# Designing an antibody Fv against an Azospirillum cupredoxin-like protein

The target is an EfeO-type cupredoxin-like domain-containing protein from an unclassified Azospirillum.

Target sequence: MLRFASGVLAVLAAGTVQAGETVVSIANYRYDRQTVVVKAGDTVEWRNDEKRTSHDITFMEGGAASERLMPGDAFRRTFAAPGRYPYVCEAHKERPEMKGEVVVEP

Starting Fv: VH: QVQLVQSGAEVKKPGASVKVSCKASGYISADDATSWVRQAPGQGLEWMGWIEASRGATSYNQKLQGRVTMTTDTSTSTAYMELRSLRSDDTAVYYCARDTEENLLSLAYWGQGTLVTVSS VL: DIVMTQSPDSLAVSLGERATINCKSSQSLLYKLLGKYALTWYQQKPGQPPKLLIYWASNRASGVPDRFSGSGSGTDFTLTISSLQAEDVAVYYCQSYYDDAYTFGQGTKLEIK

Predicted complex (target, then binder):
Amino acid sequence: MLRFASGVLAVLAAGTVQAGETVVSIANYRYDRQTVVVKAGDTVEWRNDEKRTSHDITFMEGGAASERLMPGDAFRRTFAAPGRYPYVCEAHKERPEMKGEVVVEP
Amino acid sequence: QVQLVQSGAEVKKPGASVKVSCKASGYISADDATSWVRQAPGQGLEWMGWIEASRGATSYNQKLQGRVTMTTDTSTSTAYMELRSLRSDDTAVYYCARDTEENLLSLAYWGQGTLVTVSS
Amino acid sequence: DIVMTQSPDSLAVSLGERATINCKSSQSLLYKLLGKYALTWYQQKPGQPPKLLIYWASNRASGVPDRFSGSGSGTDFTLTISSLQAEDVAVYYCQSYYDDAYTFGQGTKLEIK
């Protein structure tokens, strides 16, 4: 009489939890938040809400960059790995409020 | 109602600089952008750049190779355009023009133009 | 860089007839913030600064006669003068706004036939 326990590993919540989404508005030559805290798997959307000026999101490490965003354009990035992801607007990097960072928590 | 009055005609030699003024009167907002547009004799319109005084923002035509600087003096409601290292092909009428909130990104008001002649 | 191309370079039209001027951009001019096209038309008579005619592709500026109309979307735009008057003899320019820059078309000279 031999019983093998099935390898029913409790799937530890790689379930179908819907990822969060956070919006950062760009207006008045600033990101509306300098630091955005999200969880791994979340998406951040940058929306250019300026009247006339284009902006971009250029990450310092990892090489990702948006296209140049005209007013009403948006850029989206999903963050899979925990870490810190600093970025600037290359066109306006001398402005202190045209810098930001995404902090991704596990 | 906005009026734009520009400084008078100028004659310059190659290699010099010119600074054209544009004084605004009437209802104006520091959030409006002032553009500079030039027109060589018998030619079309060429945008040179814009400046938005409230935020200190500028945008320049890359073809001018950094030879242009735009500034404002909000106390006198005056915009300035300086073009350096003048060449004979910079001979043109120079206009200032402004958008408004109602006509955003469209140049609703124009100055009378300033003739700049560059000759050796 | 965006390229703005007008056609024709010149045209002659009889008084009272329709004049049509086309403008094509190398990129879509959709201004998503407002859902409109950032395409402007100007009229310029000799010795004068340009005068605003049409903004947002189809909106007539204040004081512009009803015979002027703008149409189009995306990259292709048209200025129409439904019944040409003598005072409409001028050069007409289209203009875009894209990536913080204005760009003018090369102009279209309109004459009485």

All structures and binding changes described here are a computer model's predictions, not measurements.

## Round 1: H:W50E and L:Y31L

What happens when H:W50E in CDR-H2 and L:Y31L in CDR-L1 remove two aromatic side chains? The variant is predicted to bind far worse, so the starting design remains the running best. (H: and L: mark the binder's heavy and light chains, target residues have no prefix, and each chain is numbered sequentially.)

Originally, H:W50 rests against R52, while L:Y31 touches P71 and hydrogen-bonds to the K51 backbone. The variant cannot be placed reliably on the target, and neither mutation can be blamed alone.

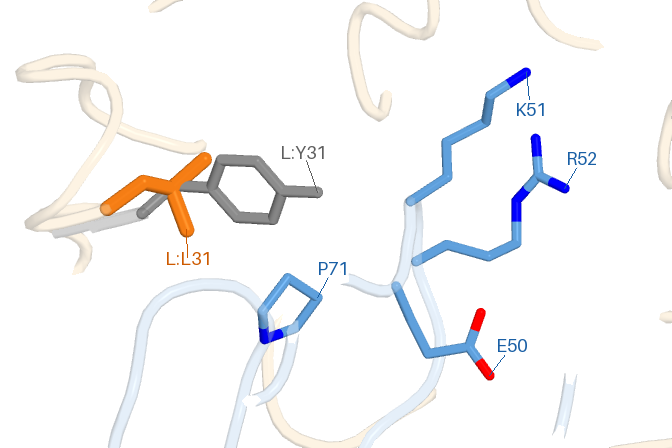
L:Y31L laid onto the earlier pose near E50, K51, R52 and P71, with the old side chain gray, the new one orange and target residues blue. Here and below, any dashes link polar atoms that lie close in one sampled model; the text goes by what most predictions agree on, which may be fewer bonds.

## Round 2: L:L33Q

How does a polar side chain fare in CDR-L1, with L:L33Q? Predicted binding hardly changes, and the mutation is set aside. Leucine lies against P71 and G72, with a backbone hydrogen bond to P71. Glutamine shifts to G72 and D73, its backbone bonding to D73, which looks like an even trade.

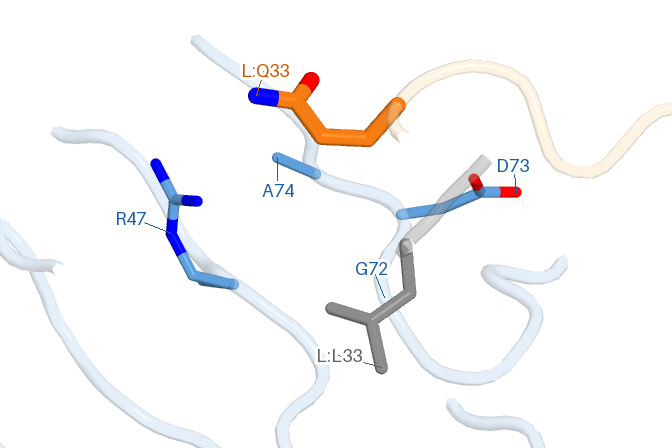
L:L33Q near R47, G72, D73 and A74, with the old binder laid onto the new pose.

## Round 3: L:L33I

And if that position stays hydrophobic but changes shape, as in L:L33I? The prediction is again level, so leucine stays. Isoleucine leaves P71 and G72 for D73 and A74, also forming a backbone hydrogen bond to D73. This loop seems able to settle in several ways.

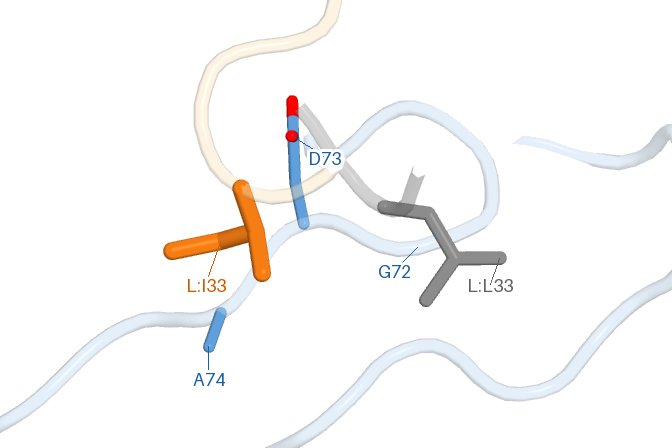
L:L33I near G72, D73 and A74, with the old binder laid onto the new pose.

## Round 4: H:E52D

Does shortening a CDR-H2 acid through H:E52D matter? Modelled binding is about the same, and the running best stands. Glutamate forms a salt bridge with the target's R52, whereas aspartate makes no lasting contact. A new hydrogen bond from the H:G56 backbone to R95 may compensate.

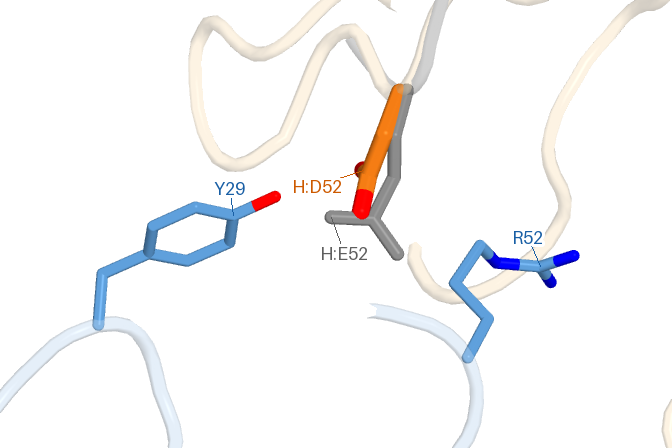
H:E52D with the target's Y29 and R52.

## Round 5: L:Y97F and L:Y98F

What comes of removing two CDR-L3 hydroxyls with L:Y97F and L:Y98F? The pair is predicted to impair binding and is dropped. L:Y97 touches R52 and M70 and hydrogen-bonds to the R52 backbone, but phenylalanine keeps only the R52 packing. L:F98 settles against M70, which its predecessor only grazed. The missing hydrogen bond is a plausible cost, though the mutations are not separated.

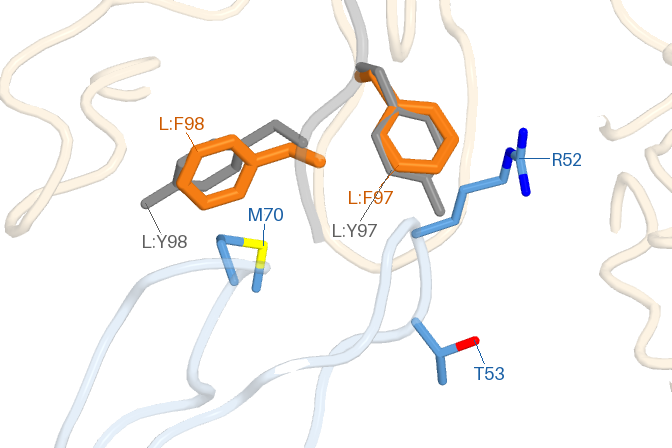
L:Y97F and L:Y98F with R52, T53 and M70.

## Round 6: H:W50K

Can lysine stand in for the CDR-H2 tryptophan? H:W50K is predicted to bind far worse and is discarded. Tryptophan lies against R52, while the variant yields no trustworthy complex. Presumably it is costly to lose a broad ring and put a positive charge beside an arginine.

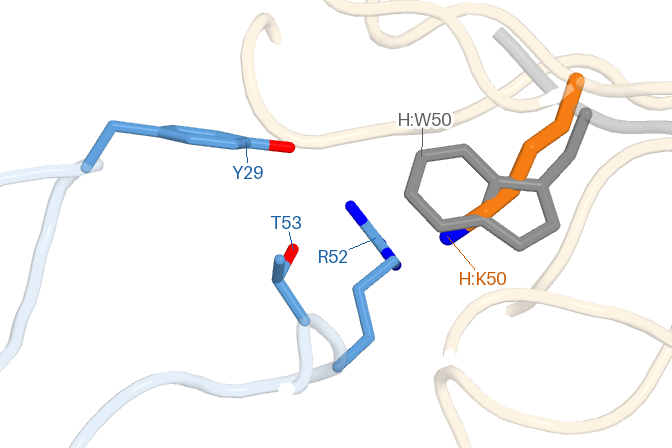
H:W50K with Y29, R52 and T53.

## Round 7: H:A33I and H:E52K

How about H:A33I in CDR-H1 together with H:E52K in CDR-H2? This combination is predicted to bind worse, so neither is kept. Isoleucine preserves alanine's contact with R52, but lysine gives up the salt bridge and leans on Y29. H:W50 also parts from R52, and H:R55 from N28. Reversing a charge near R52 may be responsible, although the bulkier isoleucine could contribute.

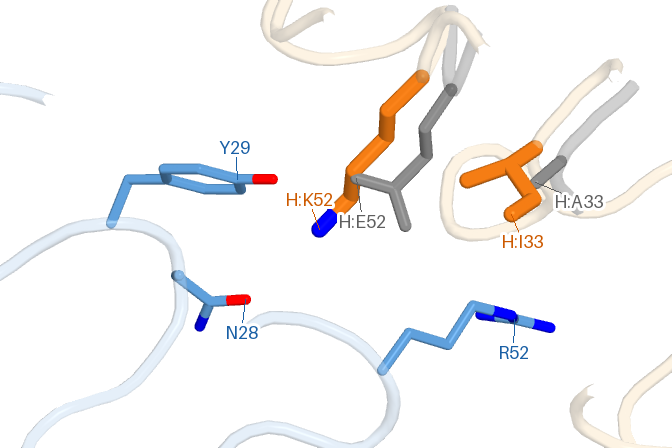
H:E52K and H:A33I with N28, Y29 and R52.

## Round 8: H:D99W

What does a large ring do in CDR-H3, with H:D99W? It is predicted to impair binding severely, and aspartate stays. H:D99 makes a salt bridge with R52, and no dependable pose emerges for tryptophan. Lost charge pairing, crowding or both could explain this.

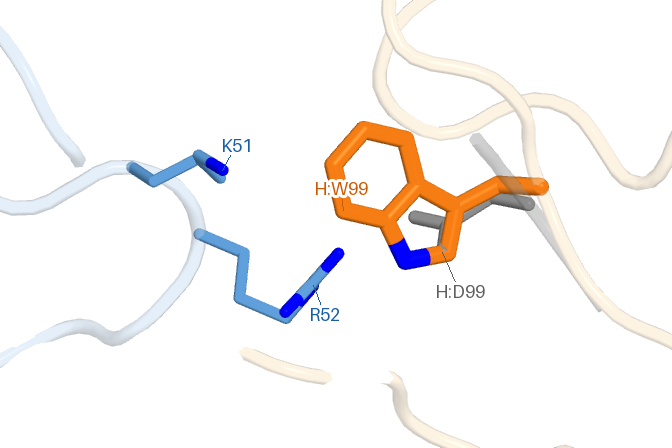
H:D99W laid onto the earlier pose, beside K51 and R52.

## Round 9: L:Y97R

Could arginine replace a CDR-L3 tyrosine? L:Y97R is predicted to bind worse and is not adopted. Arginine retains both the packing against R52 and the hydrogen bond to its backbone, but loses M70, while H:L105 slips off R52. The hydrogen bond alone therefore seems insufficient, and an uncharged ring probably suits this spot between arginine and methionine.

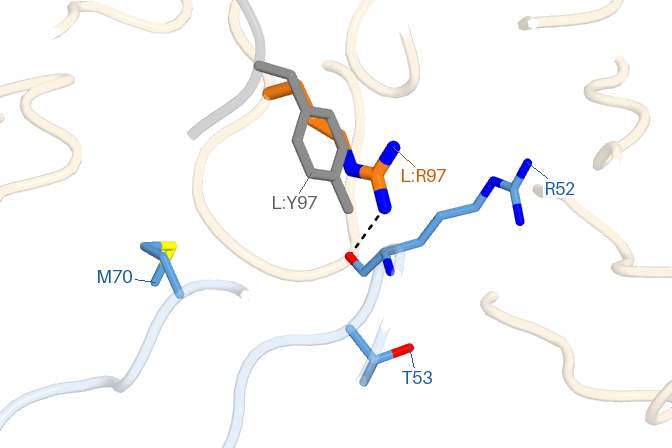
L:Y97R with R52, T53 and M70.

## Round 10: H:W50F and H:L105N

What if H:W50F shrinks the CDR-H2 ring while H:L105N makes CDR-H3 more polar? Together they are predicted to impair binding, leaving the running best in place. Phenylalanine still meets R52, but asparagine loses leucine's contact with it. Thinner nonpolar cover around R52 may be the cause, with each mutation's share unknown.

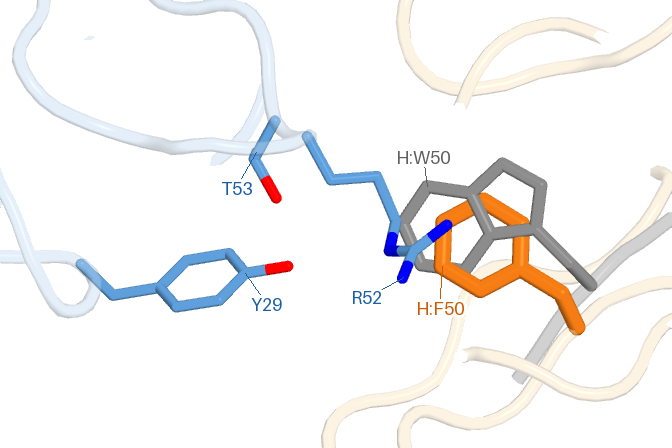
H:W50F with Y29, R52 and T53.

## Round 11: L:L33S

How does CDR-L1 respond to the small serine of L:L33S? Binding is predicted to stay much the same, and leucine is retained. Serine gives up P71 but touches G72 and hydrogen-bonds to its backbone, while its own backbone bonds to D73. New polar contacts apparently offset the loss.

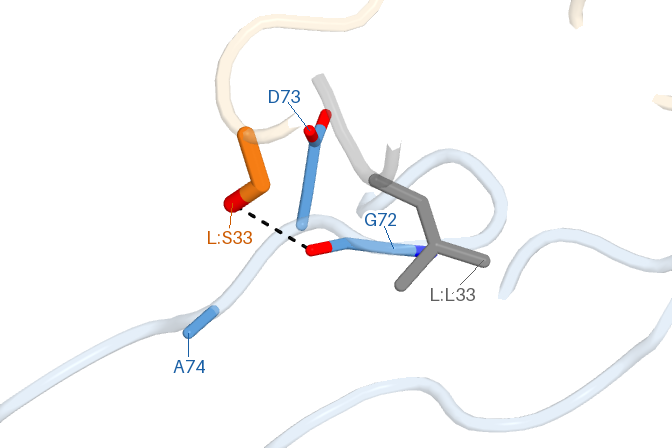
L:L33S near G72, D73 and A74, with the old binder laid onto the new pose.

## Round 12: H:A33F

Is there room for phenylalanine in CDR-H1? H:A33F leaves computed binding essentially unchanged and is not carried forward. Where alanine touches only R52, the ring also reaches T53. H:W50 moves from R52 to T53 and H:E52 loses its salt bridge, while H:L104 picks up R52, so gains and losses may cancel.

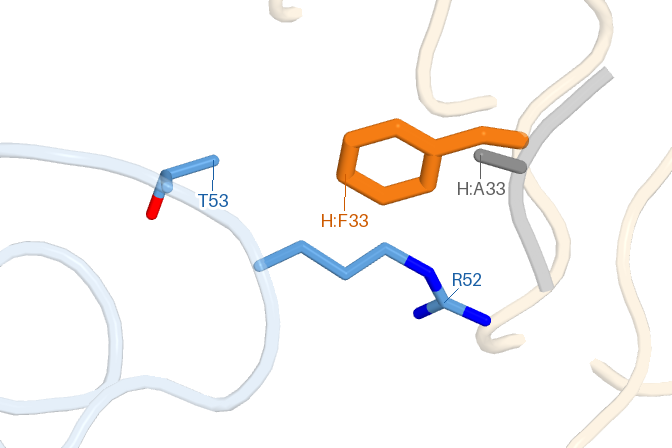
H:A33F with R52 and T53.

## Round 13: H:L105T and L:K32D

What follows from pairing H:L105T in CDR-H3 with L:K32D in CDR-L1? The design is predicted to bind far worse, and both are dropped. Beforehand, H:L105 touches R52, and L:K32 lies on G72 and forms a salt bridge with D73. An aspartate might repel D73, but with two mutations and no reliable structure, that remains an inference.

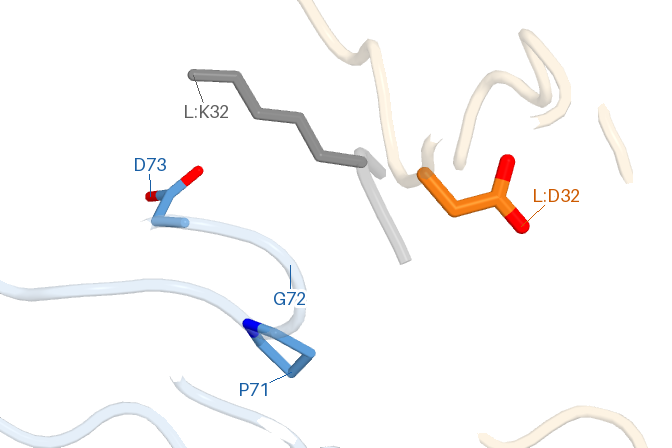
L:K32D laid onto the earlier pose, beside P71, G72 and D73.

## Round 14: H:L104E

Does adding an acid to CDR-H3 through H:L104E make a difference? No appreciable change in binding is predicted, so the running best holds. Leucine rests against K51, yet glutamate forms no persistent contact despite its complementary charge. K51 instead pairs with H:D32 and H:D99, perhaps making up for the lost packing.

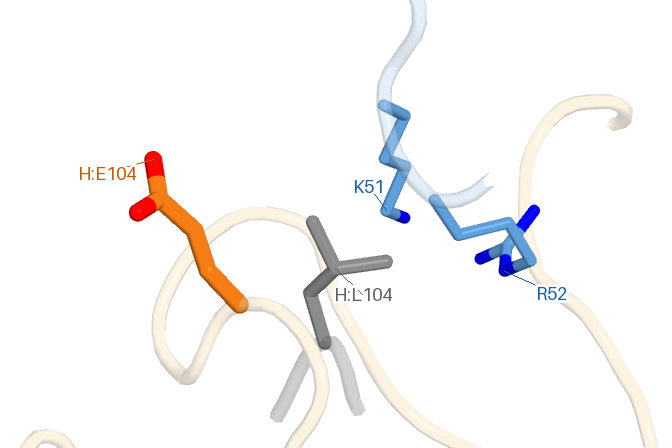
H:L104E with K51 and R52.

## Round 15: H:L105V and L:Y31L

How do two smaller hydrophobic residues fare, H:L105V in CDR-H3 and L:Y31L in CDR-L1? They are predicted to impair binding and are left behind. Valine loses leucine's hold on R52. L:L31 touches M70 in place of P71 and lacks tyrosine's hydrogen bond to K51, while L:K32 loses its salt bridge to D73. The K51 bond also vanishes in several neutral variants, so it is unlikely to be the whole explanation.

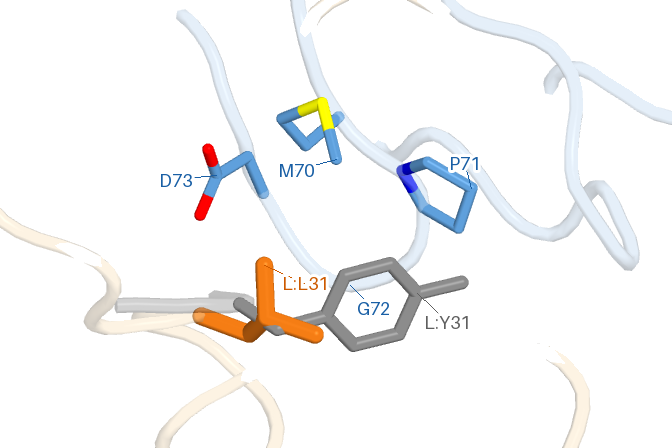
L:Y31L near M70, P71, G72 and D73, with the old binder laid onto the new pose.

## Round 16: H:A57S and L:D99Q

What about H:A57S in CDR-H2 combined with L:D99Q in CDR-L3? The pair is predicted to improve binding, and this design becomes the running best. Serine keeps alanine's packing against Y29 and adds a hydrogen bond to it. Glutamine keeps aspartate's contact with R68 and extends to M70. Both add contacts without disturbing others, and either or both could account for the gain.

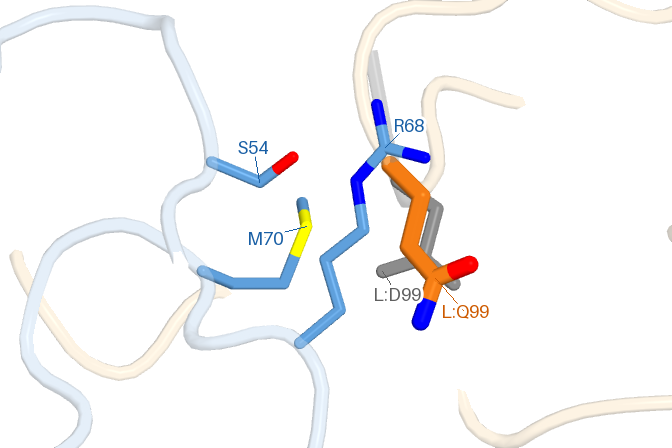
L:D99Q with S54, R68 and M70.

## Round 17: L:Q99Y

What if that new CDR-L3 glutamine becomes tyrosine? With L:Q99Y the design is predicted to bind better, and it takes over as the running best. Tyrosine still lies against R68 and M70, and its backbone now hydrogen-bonds to R68. The flat ring may fit these long side chains well and position the backbone for that bond.

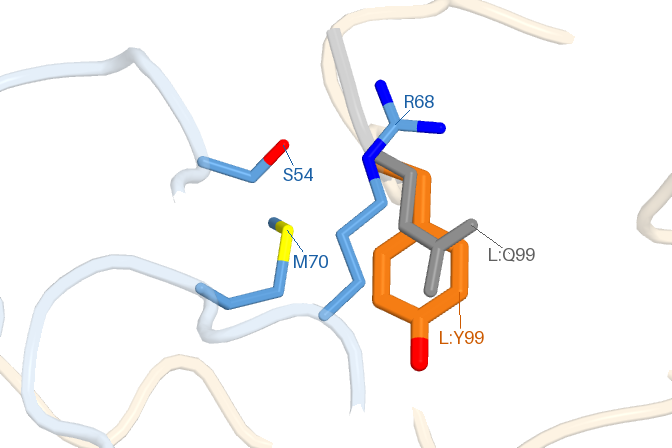
L:Q99Y with S54, R68 and M70.

## Round 18: L:L33S

How does L:L33S in CDR-L1 behave on this background? Here it is predicted to impair binding, so leucine stays. Leucine packs against P71 and bonds to it backbone to backbone, whereas serine hydrogen-bonds to the P71 backbone and touches G72. The hydrogen bonds from H:S57 to Y29 and from L:Y31 to K51 disappear. A small shift in pose may undo an earlier gain, which would explain the difference from round 11.

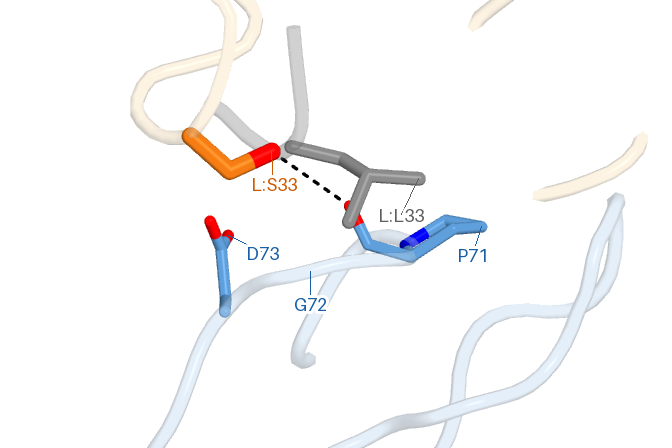
L:L33S near P71, G72 and D73, with the old binder laid onto the new pose.

## What this target wants

The best design overall comes from round 17. It carries H:A57S and L:D99Y relative to the start and is predicted to bind far better, with moderate confidence in its modelled interface.

Final Fv: VH: QVQLVQSGAEVKKPGASVKVSCKASGYISADDATSWVRQAPGQGLEWMGWIEASRGSTSYNQKLQGRVTMTTDTSTSTAYMELRSLRSDDTAVYYCARDTEENLLSLAYWGQGTLVTVSS VL: DIVMTQSPDSLAVSLGERATINCKSSQSLLYKLLGKYALTWYQQKPGQPPKLLIYWASNRASGVPDRFSGSGSGTDFTLTISSLQAEDVAVYYCQSYYYDAYTFGQGTKLEIK

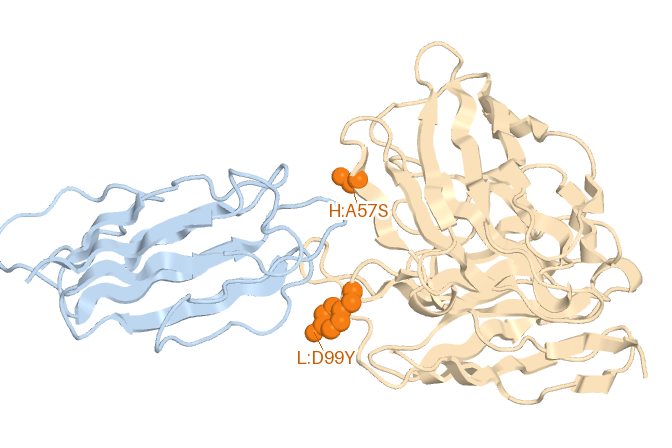
The final complex, with the target pale blue, the binder pale orange and side chains that differ from the start as orange spheres.

The predictions favor surrounding the target's R52 with an acid at H:99, tryptophan at H:50 and tyrosine at L:97. The salt bridge from H:E52 appears more negotiable. Along the neighboring surface, they favor tyrosine at L:99 against R68 and M70, and possibly serine at H:57 against Y29. L:D100 bonds to S54 and R68, and H:R55 to N28, though neither is tested by mutation.

In CDR-L1, the predictions support keeping L:Y31 by K51 and P71 and a positive L:K32 opposite D73, on the evidence of paired mutations only. L:33 accepts several side chains in the starting design, but leucine is preferred to serine in the final one.

The models argue against new positive charges around R52, a bulky ring in place of H:D99 and, less certainly, smaller residues at H:105. They also suggest rechecking any neutral mutation once the rest of the interface has changed.